The starting design was an antibody Fv, a pair of heavy-chain and light-chain variable domains, modelled against the B5 domain of the phenylalanine–tRNA ligase beta subunit from Archaeoglobus fulgidus. All structures and outcomes here were computed, not measured.

Target sequence: LDVRFMEVDVDEVNSLLGLSLSAEEIKESLEKMRFSCEIEGEKLKVGIPPYRADIMHEWDVIEDVAIGYGYENITP

Starting design: VH: EVQLVESGGGLVQPGRSLRLSCTASGFTFEKYIMSWVRQAPGKGLEWVAEIHDKDQGYHTEYAESVKGRFTISRDDSKSIVYLQMNSLRTEDTALYYCTRINNDYSRSGDDMVTGMDVWGKGTTVTVSS VL: DIQMTQSPSSVSASVGDRVTITCRASQSISNYFNWYQQKPGKAPKLLIYAASTLQSGVPSRFSGSGSGTDFTLTISSLQPEDFASYFCQQMFSLPVTFGGGTKVEME

Modelled complex:
Amino acid sequence: LDVRFMEVDVDEVNSLLGLSLSAEEIKESLEKMRFSCEIEGEKLKVGIPPYRADIMHEWDVIEDVAIGYGYENITP
Amino acid sequence: EVQLVESGGGLVQPGRSLRLSCTASGFTFEKYIMSWVRQAPGKGLEWVAEIHDKDQGYHTEYAESVKGRFTISRDDSKSIVYLQMNSLRTEDTALYYCTRINNDYSRSGDDMVTGMDVWGKGTTVTVSS
Amino acid sequence: DIQMTQSPSSVSASVGDRVTITCRASQSISNYFNWYQQKPGKAPKLLIYAASTLQSGVPSRFSGSGSGTDFTLTISSLQPEDFASYFCQQMFSLPVTFGGGTKVEME
């Protein structure tokens, strides 16, 4: 089984989460969830571990950004 | 037989360096995430670092307490994972275990195993003046 | 970071007793939750993964339950070889974190 890849837009992450994360912050958050992640301009190329069968759409990845960033850091 | 054997521990002074090695056998090493977990006297288990498999690009992650000082690496041709420990502190004194994280890519049902299913016997690092 | 609060820190029990150990995560971790057994002078041994699935070779007297934040390890009838320390662990997000441990010792 091969690693799947998805593109994730920085603006889409921030729009959906109501945040202002940099590409670097998004990358760090996803890496806490064991995604691989390369910053390519305004987008990230995200490698999805083969064992994450629940990741089917960009917004599934964006939900994991929220988890990796930490819910305690999102809403005071 | 699946086995992990650590080596390289010892007694060192604060500020010095050590390199731990973990030799793996009995499984397809390059397919697994490898990790170091330490256990200090009087404390529980603390994850130290992990390094991903080749297909995940050998990505590394570190506990905040060791970031910038420790470097995990691997040599798939020799089935060895390393932990280079620089700028050692007394707080780094512990028994260091090499572990395999089971990231089997089988998609049958809900059977993704994310546990540390193989552990070495550990190698002791003592940092003392 | 996700904190794993394990209780009790120790339990005194006799062979044949039912032993229950609990672990609480500071946020939901789904079923990315494991139990380990550690005997003195030995490395930890994986007992249960995915909250409730027994690792191969683990006796059926061990069982795990829970999801989300509250998890339980049960030993239905304690055996002499079960006197050990038990640790919970989450692997939902990095850093990987462990509970503080529960020592199961002979009464």
């Amino acid at each position: 089984l091969d690693v799947r890849f998805m593109e994730v837009d920085v603006d889409e992450v921030n729009s959906l989460l109501g945040l202002s994360l940099s590409a670097e912050e998004i990358k760090e958050s996803l890496e806490k969830m064991r995604f691989s992640c390369e910053i390519e301009g305004e987008k990230l190329k995200v490698g999805i571990p083969p064992y994450r069968a629940d990741i089917m759409h960009e917004w599934d990845v964006i939900e994991d950004v929220a988890i990796g960033y930490g819910y305690e850091n999102i809403t005071p | 037989e699946v086995q992990l054997v650590e080596s390289g521990g010892g007694l060192v002074q604060p500020g010095r360096s050590l390199r731990l090695s973990c030799t793996a056998s009995g499984f397809t090493f390059e397919k697994y995430i490898m990790s170091w977990v330490r256990q200090a006297p009087g404390k529980g288990l603390e994850w130290v670092a992990e390094i991903h498999d080749k297909d995940q690009g050998y990505h590394t992650e570190y506990a905040e307490s060791v970031k910038g000082r420790f470097t995990i690496s691997r040599d798939d041709s020799k089935s060895i994972v390393y932990l280079q420990m620089n700028s050692l502190r007394t707080e780094d004194t512990a028994l260091y275990y090499c572990t395999r994280i089971n990231n089997d890519y089988s998609r049958s049902g809900d059977d993704m195993v994310t546990g540390m299913d193989v552990w070495g016997k550990g190698t002791t690092v003592t940092v003392s003046s | 970071d996700i904190q794993m609060t394990q209780s009790p820190s120790s339990v005194s029990a006799s062979v044949g007793d039912r032993v229950t150990i609990t672990c609480r995560a500071s946020q939901s971790i789904s079923n990315y939750f494991n139990w380990y057994q550690q005997k003195p002078g030995k490395a930890p041994k994986l007992l249960i993964y995915a909250a409730s699935t027994l690792q191969s070779g683990v006796p059926s007297r061990f069982s795990g339950s829970g999801s989300g934040t509250d998890f339980t390890l049960t030993i239905s009838s304690l055996q002499p070889e079960d006197f050990a320390s038990y640790f919970c662990q989450q692997m939902f997000s990095l850093p990987v974190t462990f509970g503080g441990g529960t020592k199961v010792e002979m009464e």

Residues are numbered sequentially along each chain, not by an antibody scheme. Target Arg34, in a loop, formed a salt bridge with heavy-chain Glu50, lay against heavy-chain His52 and hydrogen-bonded to the backbone of light-chain Met91. Light-chain residues 92 to 94, in CDR-L3, met the target's helical Lys32, Met33 and Ile67, while CDR-H3 reached target Leu1, Pro50 and Tyr51. Each variant was compared with the template, meaning the best design up to that point.

## Variant 1: light-chain Phe92→Val

Light-chain Phe92→Val left predicted binding about the same. The phenylalanine had rested on target Met33 and Ile67, whereas valine only grazed these residues and Lys32. Close packing by the ring apparently added little. The template kept Phe92.

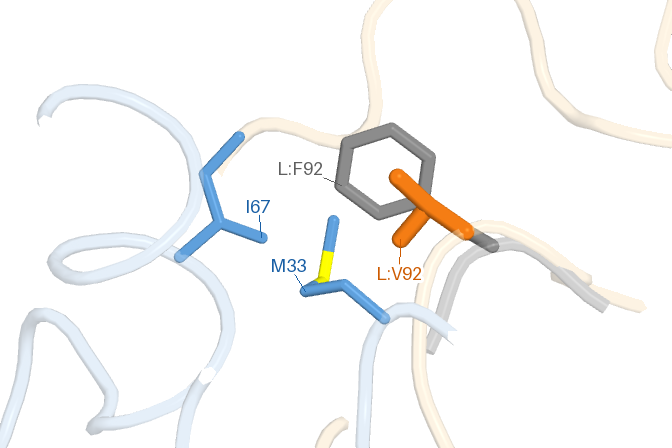
Light-chain Phe92→Val near target Met33 and Ile67, with the old side chain in gray, the new one in orange and target residues in blue. The close-ups each come from a single predicted structure, whose polar contacts are dashed; a bond that most other predictions lack is treated as absent in the text.

## Variant 2: heavy-chain His52→Arg

Heavy-chain His52→Arg, in CDR-H2, was predicted to diminish binding. Histidine had lain against target Arg34, but the arginine could not be placed reliably. Repulsion between two positive side chains was a plausible cause, and the edit was dropped.

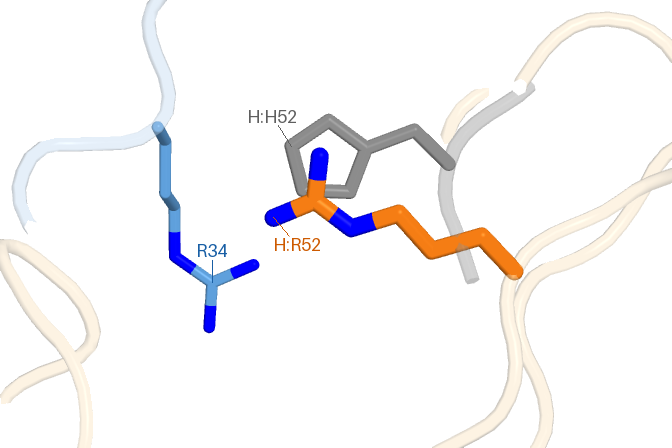
Heavy-chain His52→Arg beside target Arg34.

## Variant 3: heavy-chain His52→Trp

With heavy-chain His52→Trp, the modelled interface improved. Where histidine had touched only target Arg34, tryptophan also reached Glu31, Phe35 and Ser36. Elsewhere, light-chain Tyr32 gained contact with target Tyr51. A broad, electron-rich indole makes a good partner for arginine's flat, charged end, which may explain the gain. This variant became the template.

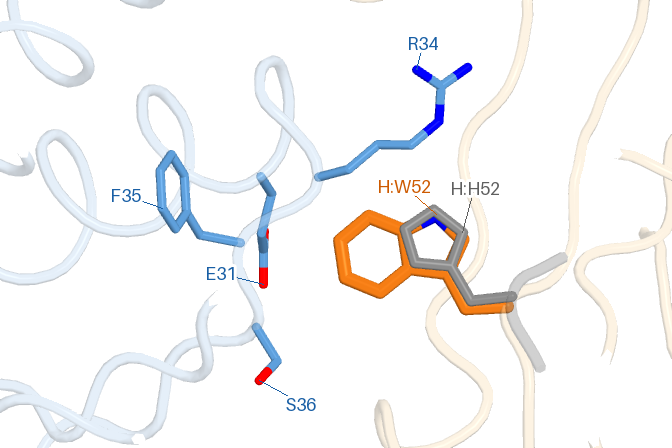
Heavy-chain His52→Trp with target Glu31, Arg34, Phe35 and Ser36.

## Variant 4: heavy-chain Trp52→Phe

Heavy-chain Trp52→Phe gave weaker predicted binding. The smaller ring held on to target Arg34 but lost Glu31, Phe35 and Ser36. Heavy-chain Gln56 gained a hydrogen bond to the backbone of target Arg34, and heavy-chain Asn103 met target Tyr51, but these contacts evidently did not compensate. Aromatic character alone seemed insufficient, and Trp52 stayed.

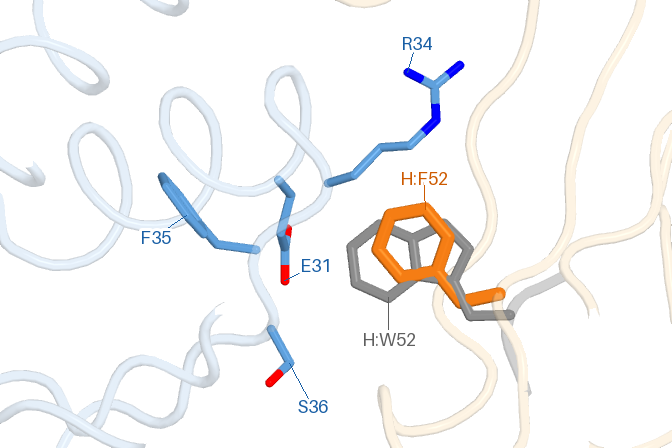
Heavy-chain Trp52→Phe with target Glu31, Arg34, Phe35 and Ser36.

## Variant 5: heavy-chain Asn103→Phe

Heavy-chain Asn103→Phe, in CDR-H3, was predicted to boost binding. Although the asparagine had touched target Tyr51 in the starting design, it had no consistent partner in the template. Phenylalanine settled against that tyrosine, probably offering its ring more nonpolar surface than a small amide could. The edit was carried forward.

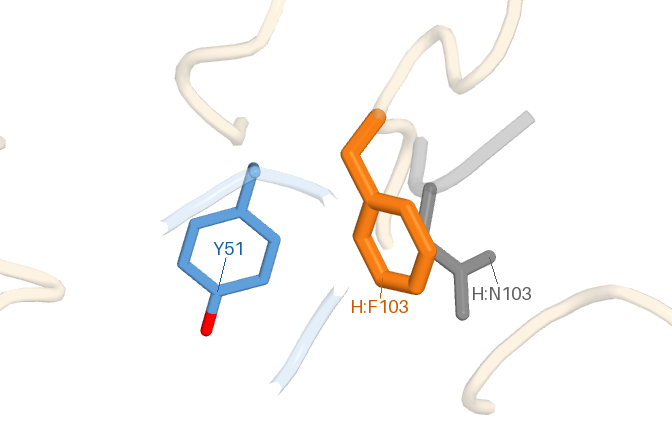
Heavy-chain Asn103→Phe beside target Tyr51.

## Variant 6: heavy-chain Trp52→Arg

After heavy-chain Trp52→Arg, the modelled interface deteriorated sharply. Tryptophan had spanned target Glu31, Arg34, Phe35 and Ser36, while the arginine's position was uncertain. The edit probably both sacrificed that packing and brought a like charge toward Arg34. The template was unchanged.

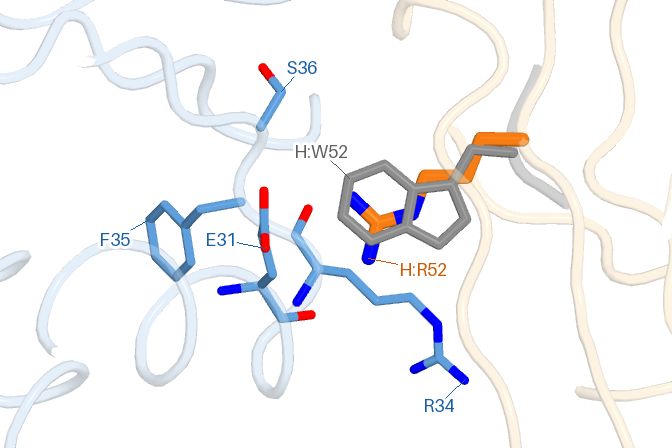
Heavy-chain Trp52→Arg, overlaid on the template's pose, with target Glu31, Arg34, Phe35 and Ser36.

## Variant 7: light-chain Leu94→Trp

Light-chain Leu94→Trp made predicted binding far weaker. Leucine had nestled against target Lys32 and Arg34, its backbone hydrogen-bonded to that of Lys32. No dependable arrangement emerged for tryptophan, so crowding by the bulky ring was only a possible explanation. Leu94 was retained.

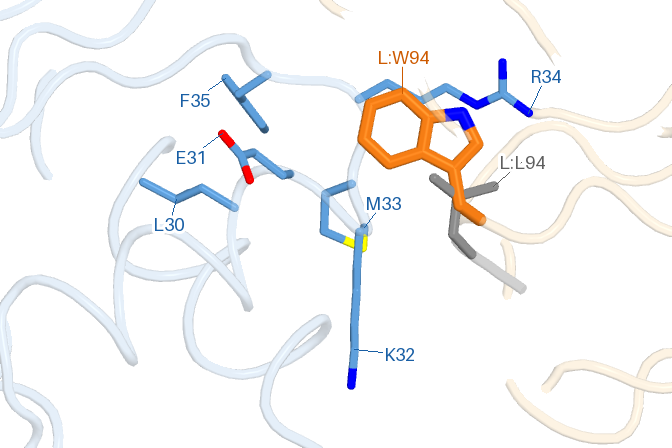
Light-chain Leu94→Trp with the target stretch from Leu30 to Phe35.

## Variant 8: light-chain Leu94→Phe

Light-chain Leu94→Phe was predicted to diminish binding greatly. Yet phenylalanine kept both the backbone hydrogen bond to target Lys32 and the packing against Lys32 and Arg34, so the contacts did not explain the loss. Leucine's branched shape may have fitted better than a flat ring, and it remained in the template.

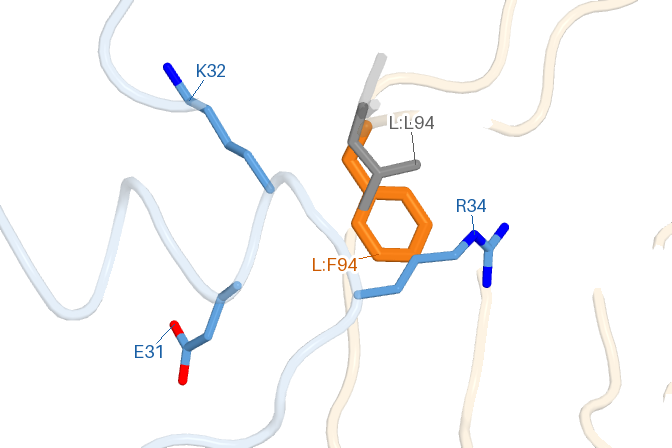
Light-chain Leu94→Phe near target Glu31, Lys32 and Arg34.

## Variant 9: light-chain Met91→Trp

With light-chain Met91→Trp, in CDR-L3, predicted binding was stronger. The backbone hydrogen bond to target Arg34 survived, and the new ring also reached target Tyr51. That aromatic packing appeared to outweigh a lost contact between heavy-chain Gln56 and target Val3. Trp91 joined the template.

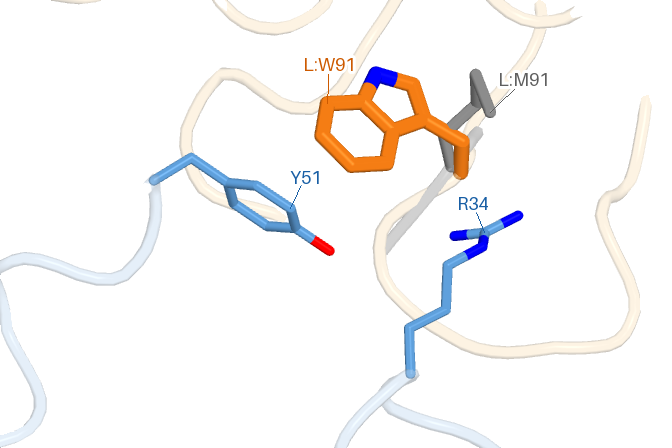
Light-chain Met91→Trp with target Arg34 and Tyr51.

## Variant 10: heavy-chain Phe103→Val

Heavy-chain Phe103→Val caused the modelled interface to deteriorate. Both side chains touched target Tyr51, so no lost partner accounted for the difference. The short valine presumably covered the tyrosine less fully than a ring did. Phe103 was kept.

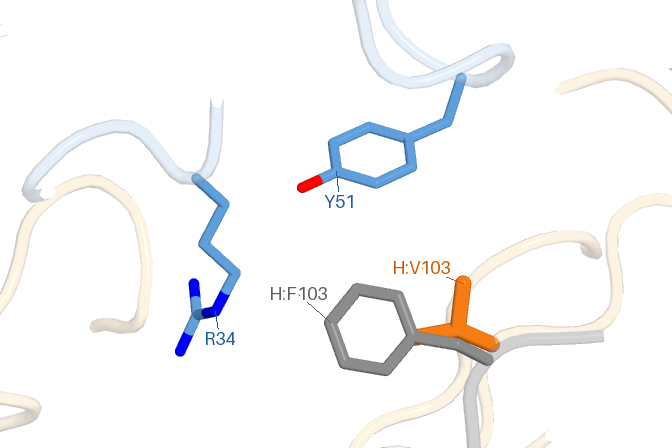
Heavy-chain Phe103→Val with target Arg34 and Tyr51.

## Variant 11: heavy-chain Trp52→Arg

Heavy-chain Trp52→Arg, now made alongside light-chain Trp91, gave much weaker predicted binding. In this template, Trp52 lay against target Arg34 alone. Arginine kept that contact and hydrogen-bonded to the backbones of target Glu31 and Arg34, but its positive charge sat close to that of Arg34. Heavy-chain Met112 also lost contact with target Leu1. The new hydrogen bonds probably could not offset the repulsion and the missing ring, and the edit was discarded.

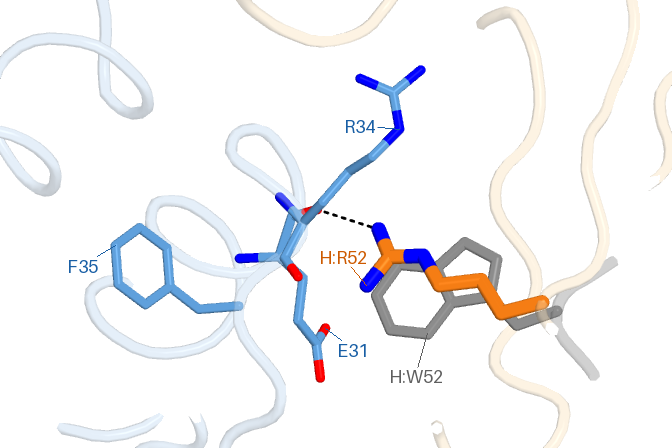
Heavy-chain Trp52→Arg near target Glu31, Arg34 and Phe35.

## Variant 12: light-chain Leu94→Pro

Following light-chain Leu94→Pro, the modelled interface deteriorated severely. Leucine had paired its backbone with that of target Lys32 and touched Lys32 and Arg34, but the proline could not be positioned with confidence. Proline lacks an amide hydrogen and restricts backbone shape, either of which could have disrupted the pairing. Leu94 stayed.

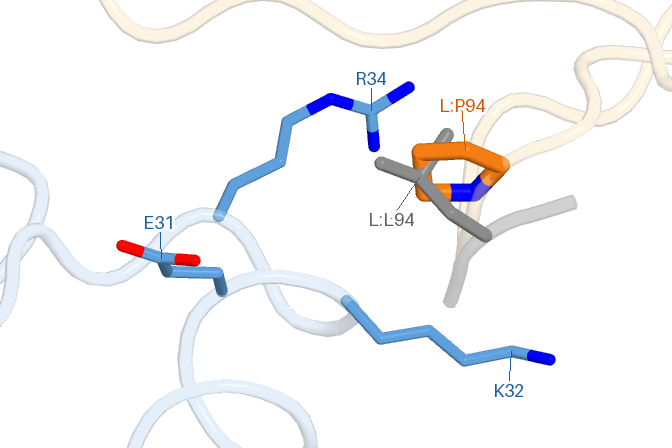
Light-chain Leu94→Pro near target Glu31, Lys32 and Arg34.

## Variant 13: light-chain Trp91→Arg

Light-chain Trp91→Arg was predicted to diminish binding by a wide margin. Tryptophan had engaged target Arg34 through its backbone while leaning on target Tyr51, and the model offered no trustworthy placement for arginine. Losing the ring while adding positive charge near Arg34 was a likely cause. The template kept Trp91.

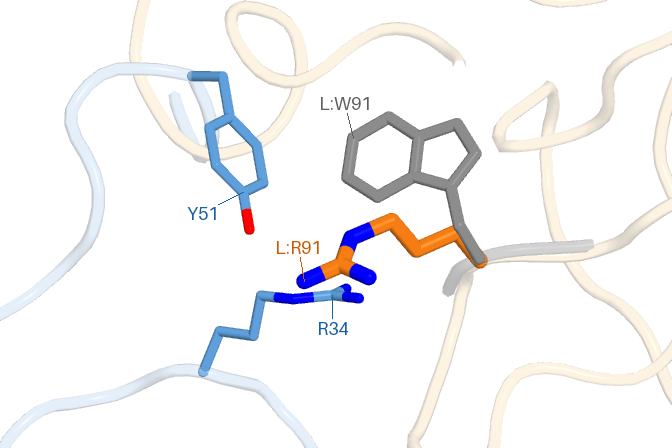
Light-chain Trp91→Arg, overlaid on the template's pose, with target Arg34 and Tyr51.

## Variant 14: heavy-chain Val113→Tyr

With heavy-chain Val113→Tyr, in CDR-H3, predicted binding was weaker. Valine had sat against target Tyr51, whereas the larger tyrosine merely brushed it. This position may have lacked the room or orientation for a ring, even though other positions around Tyr51 accepted one. Val113 was retained.

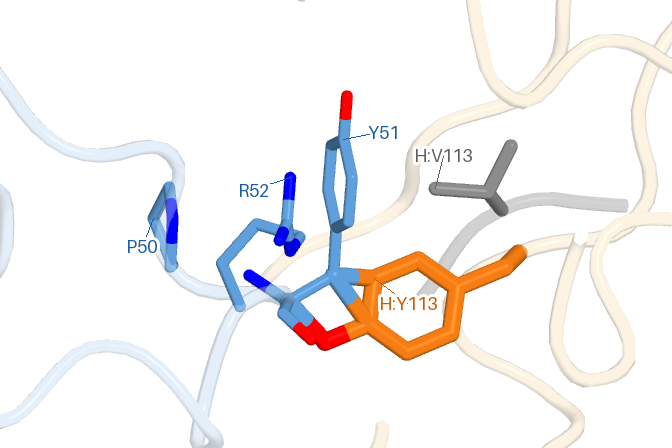
Heavy-chain Val113→Tyr with target Pro50, Tyr51 and Arg52.

## Variant 15: heavy-chain Trp52→His

Heavy-chain Trp52→His, a return to the starting residue, was predicted to diminish binding. Both rings lay against target Arg34, so their partners did not distinguish them. The larger indole probably covered the arginine better, consistent with its advantage over phenylalanine. Trp52 remained.

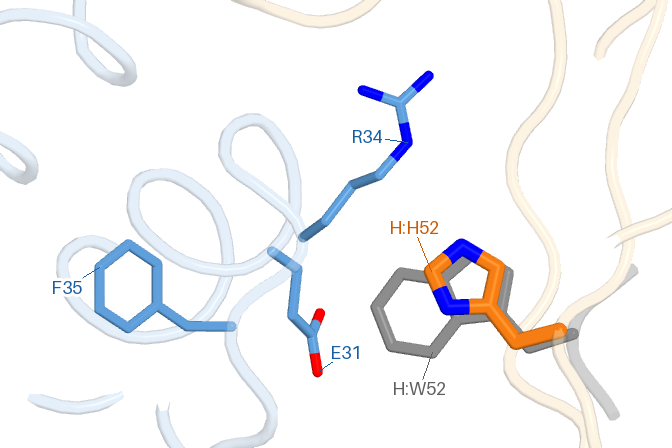
Heavy-chain Trp52→His near target Glu31, Arg34 and Phe35.

## The final design

The best design overall was variant 9, which combined heavy-chain His52→Trp and Asn103→Phe with light-chain Met91→Trp. Its predicted binding was far stronger than that of the starting design, and its interface was modelled with confidence.

Final design: VH: EVQLVESGGGLVQPGRSLRLSCTASGFTFEKYIMSWVRQAPGKGLEWVAEIWDKDQGYHTEYAESVKGRFTISRDDSKSIVYLQMNSLRTEDTALYYCTRINFDYSRSGDDMVTGMDVWGKGTTVTVSS VL: DIQMTQSPSSVSASVGDRVTITCRASQSISNYFNWYQQKPGKAPKLLIYAASTLQSGVPSRFSGSGSGTDFTLTISSLQPEDFASYFCQQWFSLPVTFGGGTKVEME

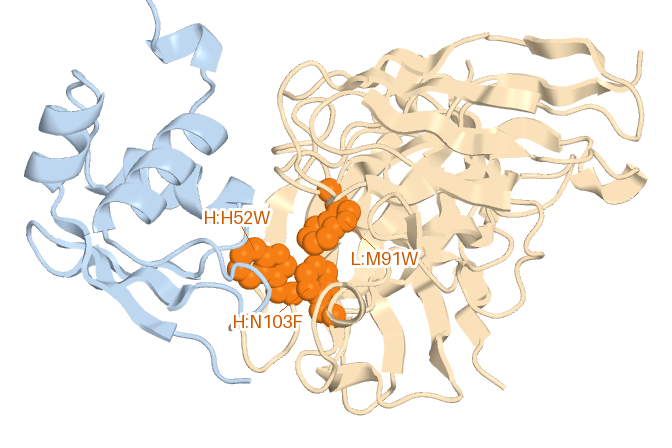
The whole final complex, with the target in pale blue, the binder in pale orange and the side chains that differ from the start as orange spheres.

## What the predictions favored

The predictions favored a binder built around target Arg34 and Tyr51. Arg34 was held by a salt bridge from heavy-chain Glu50, a hydrogen bond to the backbone of light-chain residue 91, and a ring at heavy-chain position 52, where tryptophan surpassed histidine and phenylalanine. Tyr51 was best served by phenylalanine at heavy-chain 103, tryptophan at light-chain 91 and a compact valine at heavy-chain 113. Beside target Lys32, light-chain 94 strongly favored leucine, whereas light-chain 92 tolerated either phenylalanine or valine.

The predictions argued against arginine near target Arg34, at either heavy-chain 52 or light-chain 91, and against aromatic residues or proline at light-chain 94. They also disfavored shrinking the side chains at heavy-chain 52 and 103, or enlarging heavy-chain 113 to tyrosine.